Antibody variants against the sulfur carrier protein ThiS

The binder, an antibody Fv, covered a surface of ThiS from Pseudomonadota that combined largely nonpolar strands, the loops beside them and a short helical stretch. Every statement about binding here rests on computation, with structures and outcomes alike predicted rather than measured.

Target sequence: MHISVNGQLTELNGSAKKTPRLDRVLVDLGYRDRKVAVAVNETFVPRAAWADRLIESGDRLDVVAPIQGG

Starting design: VH: QITLKESGPTLVKPTQTLTLTCTFSGFSFSDPFIQISWIRQPPGKALEWLASIGDYLGKENNPSLKSRLTVTKDTSKNQVVLTMTNMDPVDTATYYCARIDFGLEFYGAIDIWGQGTLVTVSS VL: DIQMTQSPSSLSTSVGDRVTITCRASQDIKKALAWYQQKPGKAPKLLIYAASTLQSGVASRFSGSGSGTDFTFTISSLQPEDVATYFCQQNWSYPLTFGQGTKLEIK

Computed backbone of the complex, before any changes:
Amino acid sequence: MHISVNGQLTELNGSAKKTPRLDRVLVDLGYRDRKVAVAVNETFVPRAAWADRLIESGDRLDVVAPIQGG
Amino acid sequence: QITLKESGPTLVKPTQTLTLTCTFSGFSFSDPFIQISWIRQPPGKALEWLASIGDYLGKENNPSLKSRLTVTKDTSKNQVVLTMTNMDPVDTATYYCARIDFGLEFYGAIDIWGQGTLVTVSS
Amino acid sequence: DIQMTQSPSSLSTSVGDRVTITCRASQDIKKALAWYQQKPGKAPKLLIYAASTLQSGVASRFSGSGSGTDFTFTISSLQPEDVATYFCQQNWSYPLTFGQGTKLEIK
Repeated sequence: MHISVNGQLTELNGSAKKTPRLDRVLVDLGYRDRKVAVAVNETFVPRAAWADRLIESGDRLDVVAPIQGG
Repeated sequence: QITLKESGPTLVKPTQTLTLTCTFSGFSFSDPFIQISWIRQPPGKALEWLASIGDYLGKENNPSLKSRLTVTKDTSKNQVVLTMTNMDPVDTATYYCARIDFGLEFYGAIDIWGQGTLVTVSS
Repeated sequence: DIQMTQSPSSLSTSVGDRVTITCRASQDIKKALAWYQQKPGKAPKLLIYAASTLQSGVASRFSGSGSGTDFTFTISSLQPEDVATYFCQQNWSYPLTFGQGTKLEIK
């Protein structure tokens, strides 16, 4: 499946499901245990909801770390 | 010290467009966990969320009012602006600017409220 | 949309009494629930977030519990300054929604 991550077209591999959970997608993208804010299709997704938000082909993810010192 | 202050007209005629400005200070709006929200309360009634906007992440309007609402930001002025078209007497309410901090224990909450501004819609 | 149903709608009790207010979500919101206090003519104030976490500077007589769909807010010993309306609010999904409020008065 293909998604956009921070404006970059990204192919997701290795998922057994058509609609993987956002928390699993973030791990596969290298964000395991990182403090990041996430929006899907411009809608903010709280960290507590990552395991419940399913990702579909064509979804747009914005993943942002807090700015250090600001 | 964190402050949020609503400004705009207090009396609007039916069918007119309401424009409210939230001016804020004392925190970093560039923090991706922070959003500014508009929330209204008709006299004696429940609170209703209208819209939220973040600097980098998140922009959401209440779908029940979505064609009437526009929320925008001017980061250089520390302002968020709500525009609501086709006002009606039922839209008479106190309008609050509020801050959501999504960093609070993974769930977030509205941790800071402005004092609110009463907007009356009447002929 | 997630509906928040709050009970009771009003409550009149005495100083020193234990106050209990409930909030029910129309679907599972885990612990994504906050409680606010609103005094007459004032903006709401955050008391509790994440269902049970007390906001900094809030008196310890206030507490919250629950998860999923059923939540409880408690004032262990009512004080005169607690006369207010109390709201629950879910922060799980848009649109963000509030309970209709519980107006608390002193007999």

The target's strands contributed A37, V38, A39, D62 and V64, and its helix contributed R47, A48, A49 and D52. Its loops supplied K35, V36, E42, T43, F44, P46, A65, P66 and I67. Below, target residues have no prefix, while H: and L: mark the binder's heavy and light chains. Numbering is sequential along each chain and follows no antibody scheme. Each candidate was made from, and compared with, the best design so far, called the template.

1. The edit was Y to R at position H:107, in CDR-H3, where the tyrosine rested against A48. The mutant was predicted to bind far less avidly than the template and was set aside. It could not be placed reliably on the target, so its contacts were unknown. A flexible, charged side chain was probably a poor substitute for a ring covering an alanine methyl group.

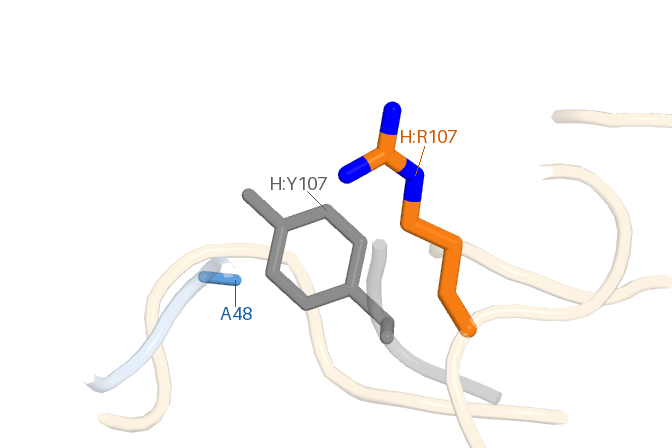
Y to R at H:107 near A48, with the variant laid onto the template's pose, the old side chain gray, the new one orange and the target blue. Only one of the repeated predictions is pictured each time, with dashes for its possible hydrogen bonds; the text follows the consensus of the predictions, so the two can differ.

2. This candidate carried Q to F at position H:35, a CDR-H1 site that only grazed F44. The computed verdict was reduced binding, and the glutamine stayed. No dependable model of the complex emerged to explain this, although a rigid ring may have been hard to fit into the space of the slimmer glutamine.

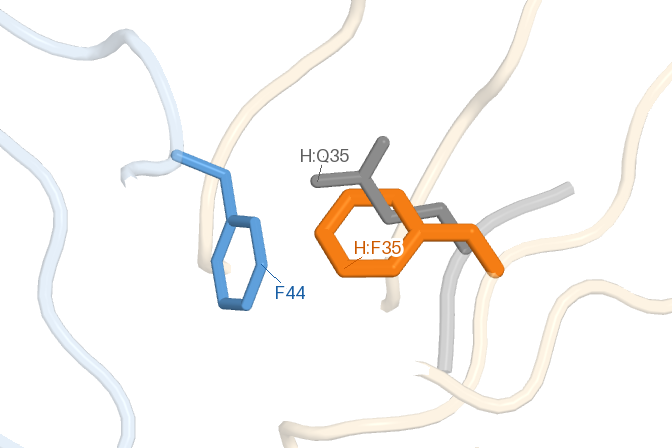
Q to F at H:35, shown with target F44.

3. In CDR-H2, G to Y at position H:58 replaced a glycine that brushed E42 and F44. With this edit, the binder was expected to bind far less avidly, so the template stood. The binding geometry was uncertain. Glycine fits tight spaces and allows unusual backbone angles, and tyrosine may have sacrificed either advantage.

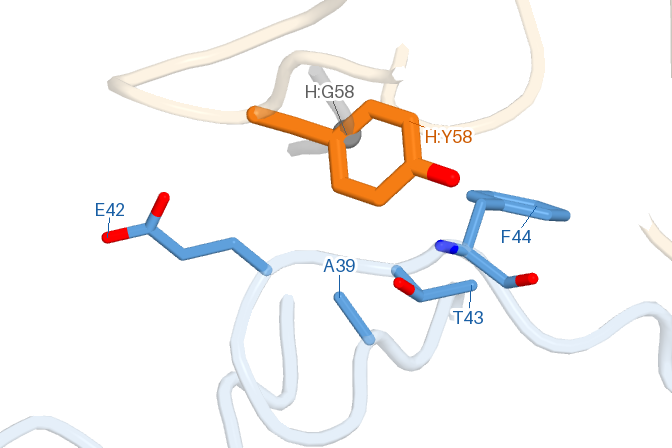
G to Y at H:58, laid onto the template's pose beside A39, E42, T43 and F44.

4. Two edits came together: S to Y at position H:30 in CDR-H1, and L to N at position H:57 in CDR-H2. The serine scarcely reached I67, whereas the leucine nestled among A37, V38, A39, F44, D62 and V64. The pair was predicted to leave the binder much less able to bind and was dropped. No trustworthy pose was obtained. Putting a polar amide on a largely nonpolar patch was a plausible cause, but neither edit was tested alone.

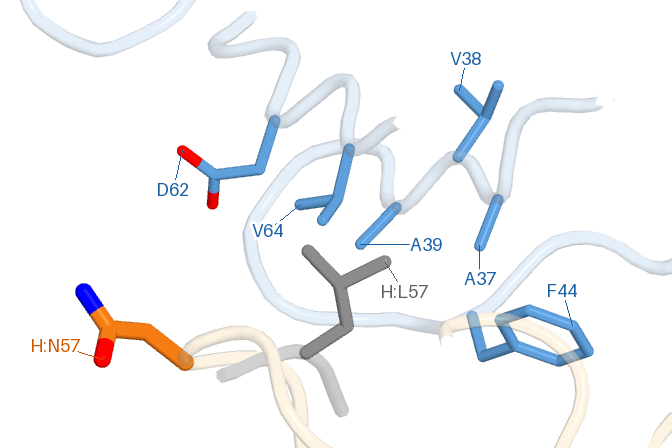
L to N at H:57 among A37, V38, A39, F44, D62 and V64.

5. The edit W to F at position L:92 changed a CDR-L3 residue lying against A48, A49 and D52. The modelled interface bound far better, and this candidate became the template. Phenylalanine kept the same helix partners, while H:L57 lost contact with D62 and L:Y94 with T43. These contacts did not explain the gain, though the smaller ring may have fitted the helix more comfortably.

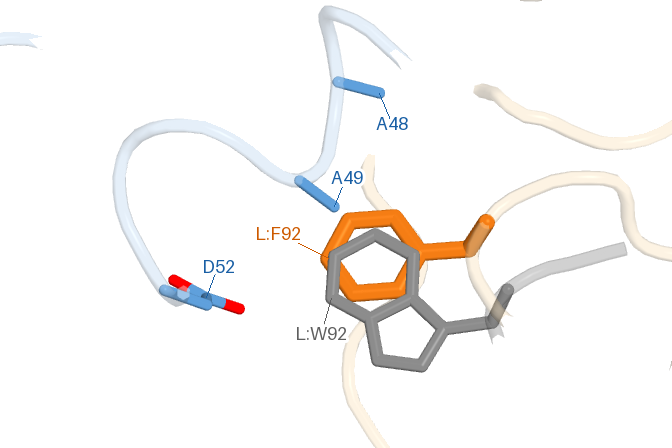
W to F at L:92 beside A48, A49 and D52.

6. In CDR-H3, F to G at position H:106 removed a ring that leaned on R47. The mutant was expected to bind more avidly than the template and replaced it. Glycine formed a backbone-to-backbone hydrogen bond with A48, present in the starting design but absent from the preceding template, and L:Y94 regained T43. Extra backbone freedom probably helped the loop settle against the helix.

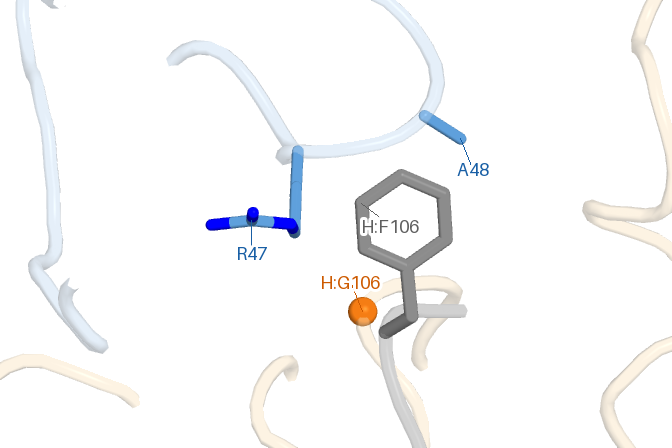
F to G at H:106 with R47 and A48.

7. This candidate had P to D at position H:32, where the CDR-H1 proline sat against A37, V64 and P66. The predicted verdict was greatly reduced binding, so proline was retained. Aspartate made only glancing contact with A37, F44 and V64, and L:Y94 parted from T43. A carboxylate is costly to strip of water, and this nonpolar patch probably offered little in return.

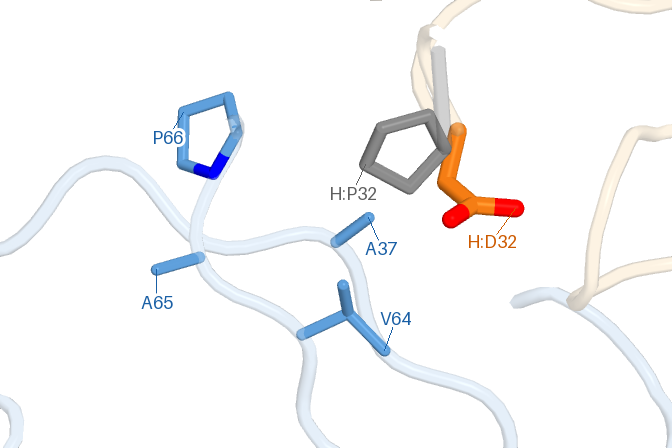
P to D at H:32 near A37, V64, A65 and P66.

8. The edit N to S at position L:91 altered a CDR-L3 residue that lightly touched P46. With it, the binder was expected to bind much as before, and the template was kept. Serine touched P46 just as lightly, suggesting that neither small polar side chain contributed much.

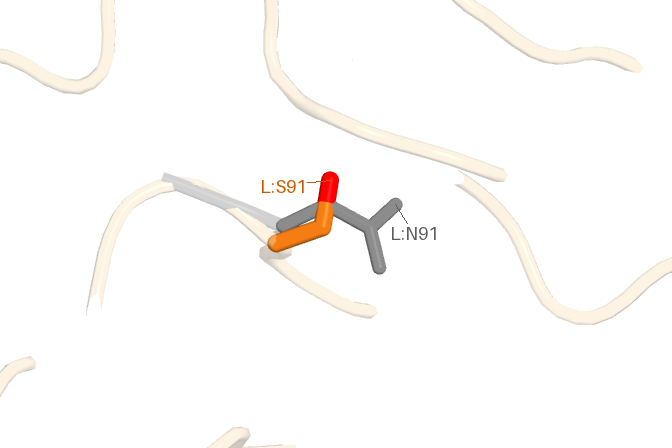
N to S at L:91, with no target residue close enough to be drawn.

9. In CDR-H3, F to R at position H:102 accompanied G to Y at position H:103. The phenylalanine had pressed against F44 and P46, and the glycine had skimmed K35. The variant was computed to be less able to bind and was not kept. Arginine held F44 but lost P46, while tyrosine lay against K35. Losing the ring at H:102 may have outweighed the added contact, though the two effects could not be separated.

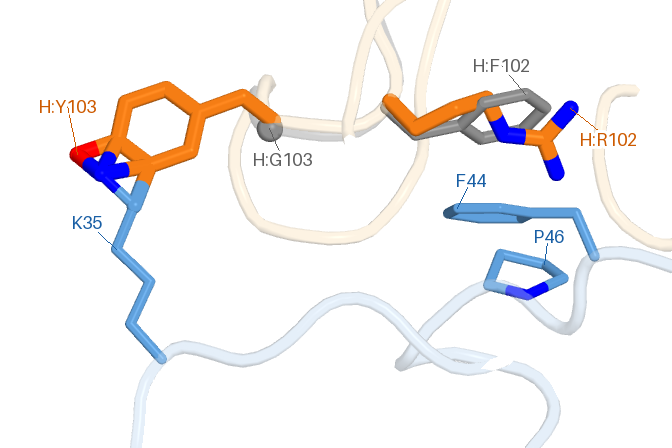
F to R at H:102 and G to Y at H:103, with K35, F44 and P46.

10. A single edit, F to V at position H:102, replaced the same ring over F44 and P46. The modelled interface bound far worse, and phenylalanine stayed. Valine reached only F44; in addition, H:P32 lost A37 and H:L57 lost F44. Nonpolar character alone seemed insufficient, perhaps because a broad side chain was needed to span both partners and seat the neighbouring loops.

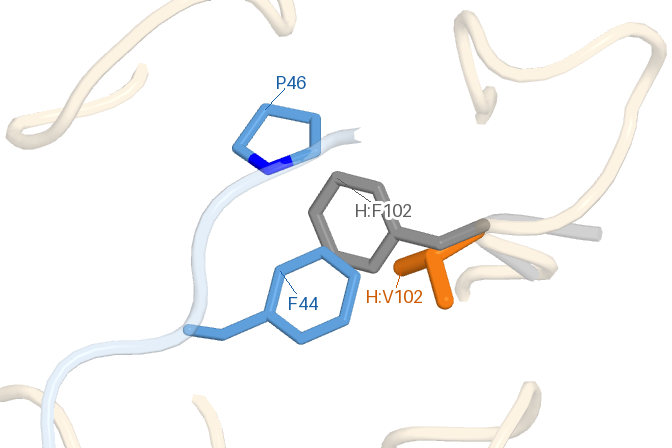
F to V at H:102 beside F44 and P46.

11. The edit K to H at position H:59 changed a CDR-H2 residue whose backbone was hydrogen-bonded to that of E42. The mutant was predicted to bind about as well as the template, which remained in place. Histidine kept only a faint contact with E42, so the hydrogen bond was apparently dispensable in this setting.

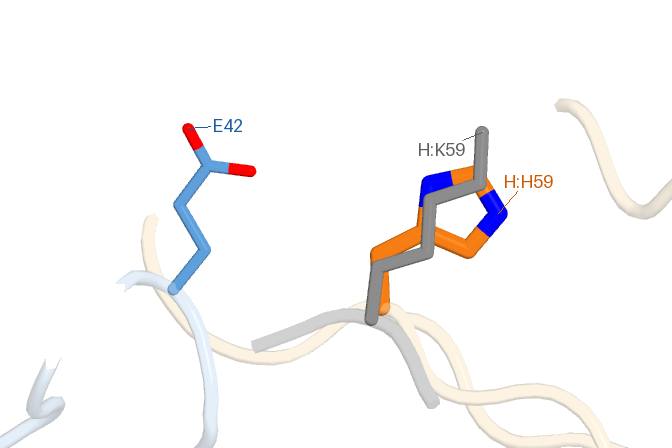
K to H at H:59 next to E42.

12. In CDR-L3, F to S at position L:92 removed the ring covering A48, A49 and D52. The computed verdict was reduced binding, and the edit was discarded. Serine merely brushed P46, A48 and A49. Although L:K30 gained a hydrogen bond to the A48 backbone, H:G106 lost its own, and L:Y94 lost T43. Taken with candidate 5, this suggested that the site suited a ring of moderate size.

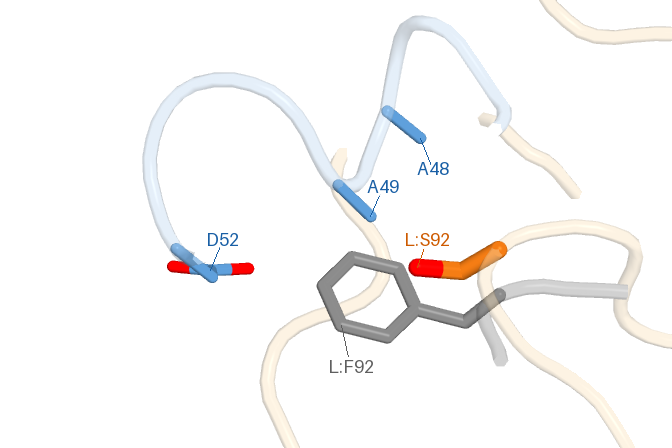
F to S at L:92 with A48, A49 and D52.

13. This candidate combined Y to K at position H:56 in CDR-H2 with G to D at position H:103 in CDR-H3. The tyrosine had no consistent target partner, and the glycine only just reached K35. The pair was predicted to leave the binder better able to bind, and both edits entered the template. The new lysine grazed V64 and I67, while the aspartate formed a salt bridge with K35. That charge pairing was a plausible source of the gain, but no candidate isolated it.

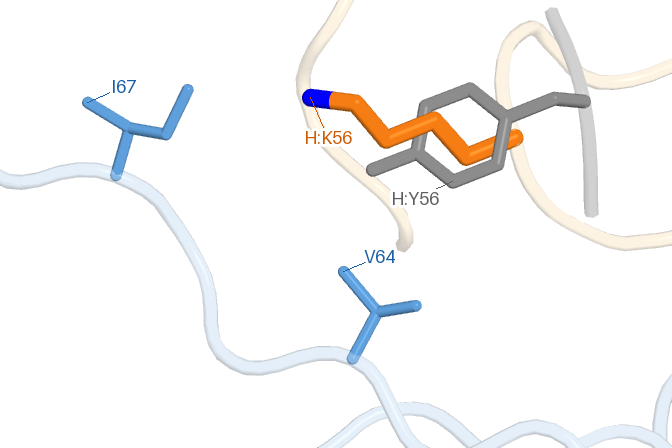
Y to K at H:56 near V64 and I67.

14. The edit K to M at position H:56 replaced that lysine at the fringe of V64 and I67. The modelled interface bound about the same, so lysine stayed. Methionine made fuller contact with V64 to no evident benefit, which suggested that neither this contact nor the positive charge was decisive.

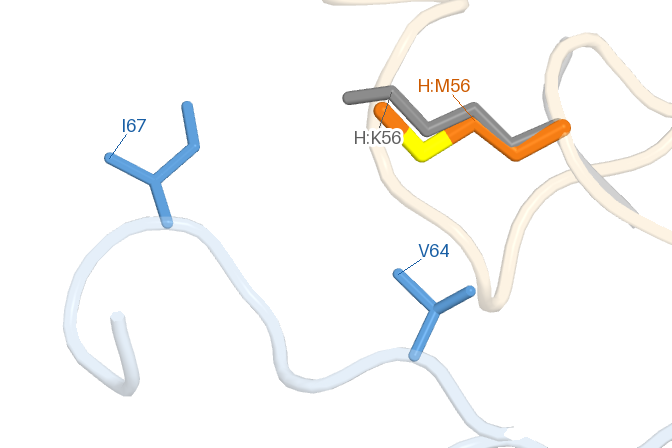
K to M at H:56 beside V64 and I67.

15. In CDR-H3, G to A at position H:106 added a methyl group to the residue hydrogen-bonded to the A48 backbone. The mutant was expected to bind less avidly than the template and was set aside. Alanine kept the bond and added contact with R47, so the contacts alone gave no explanation. Since both alanine and phenylalanine fared worse than glycine, the loop may have preferred a shape that a side chain strained.

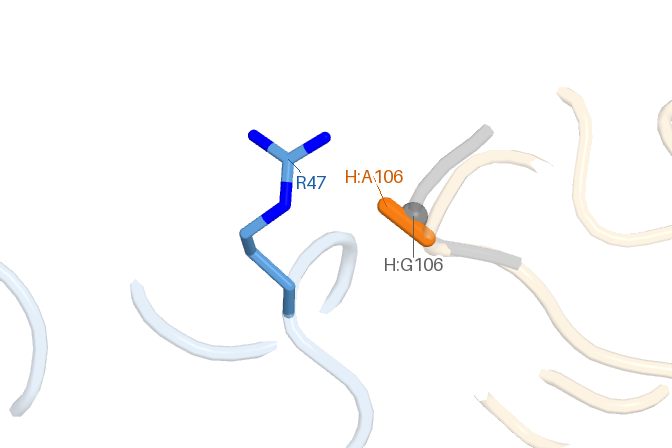
G to A at H:106 next to R47.

16. The edit F to W at position H:102 enlarged the CDR-H3 ring resting on F44 and P46. The predicted verdict was essentially unchanged binding, and the template stood. Tryptophan kept both partners. Elsewhere, H:E60 traded its hydrogen bond with T43 for one with the F44 backbone, and L:F92 lost A48. Either aromatic residue seemed able to cover the surface that valine and arginine had only partly reached.

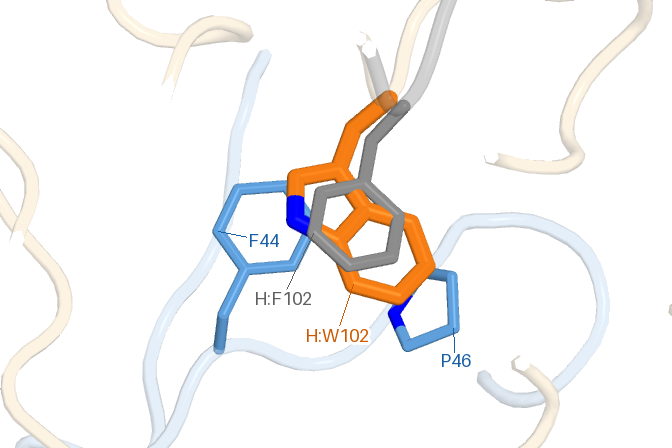
F to W at H:102 with F44 and P46.

17. In CDR-H2, L to N at position H:57 was paired with G to N at position H:58. The leucine had filled the patch formed by A37, V38, A39, F44, D62 and V64, while the glycine skirted A39, E42 and F44. With these edits, the binder was expected to bind far less avidly, and neither was kept. H:N57 found no stable partner, H:N58 only brushed A39 and E42, and H:K59 lost its backbone bond to E42, although H:D103 gained packing against K35. As in candidate 4, removing the leucine was probably costly, but candidate 3 suggested that replacing the glycine could also have contributed.

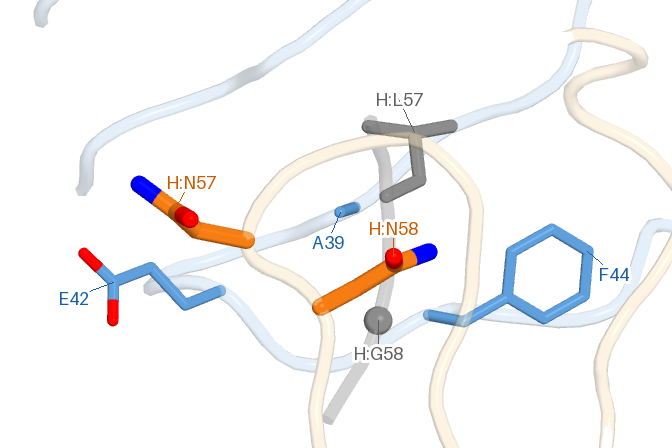
L to N at H:57 and G to N at H:58 near A39, E42 and F44, with the old binder laid onto the new pose.

18. In CDR-L1, K to V at position L:30 replaced a lysine that formed a salt bridge with D52. The variant was computed to be about as able to bind as before, and lysine was retained. Valine gave up the bridge and scarcely touched A48. Salt bridges often barely repay the cost of taking their charges out of water, which may have been the case here.

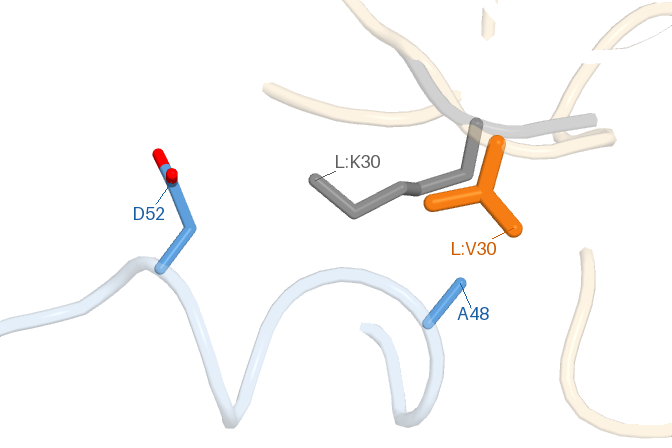
K to V at L:30 with A48 and D52.

The best design overall was candidate 13, which was predicted to bind far better than the starting design. It carried W to F at position L:92, F to G at position H:106, Y to K at position H:56 and G to D at position H:103.

Final design: VH: QITLKESGPTLVKPTQTLTLTCTFSGFSFSDPFIQISWIRQPPGKALEWLASIGDKLGKENNPSLKSRLTVTKDTSKNQVVLTMTNMDPVDTATYYCARIDFDLEGYGAIDIWGQGTLVTVSS VL: DIQMTQSPSSLSTSVGDRVTITCRASQDIKKALAWYQQKPGKAPKLLIYAASTLQSGVASRFSGSGSGTDFTFTISSLQPEDVATYFCQQNFSYPLTFGQGTKLEIK

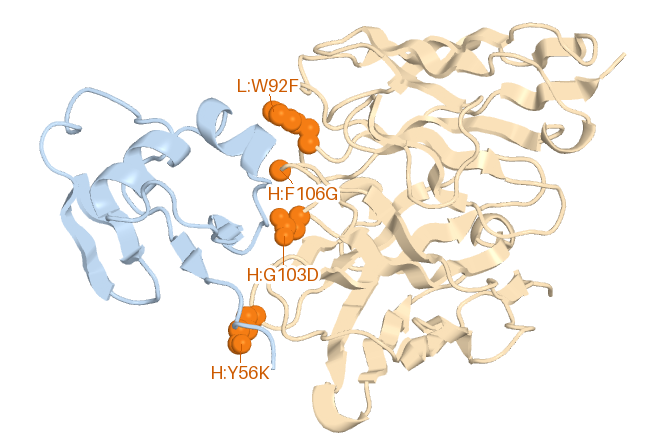
The whole final complex, with the target pale blue, the binder pale orange and the side chains that differ from the start as orange spheres.

On the target's strands and adjoining loops, the predictions favored nonpolar cover. H:P32 and H:L57 supplied it, although the leucine was only ever edited alongside another residue, and the untested H:F33 extended it. Over F44 and P46, they favored an aromatic residue at H:102, either F or W. Along the helix, they preferred phenylalanine at L:92 to tryptophan or serine, and tyrosine at H:107 to arginine. Glycine was favored at H:58 and H:106. An aspartate at H:103 facing K35 was favored in combination with the edit at H:56, where lysine and methionine served about equally.

The substitutions tried at H:59, L:30 and L:91 made little predicted difference. The predictions argued against aspartate at H:32, a bulky ring at H:35 or H:58, even a methyl group at H:106, and small or charged replacements for the aromatic residues covering F44, P46 and A48.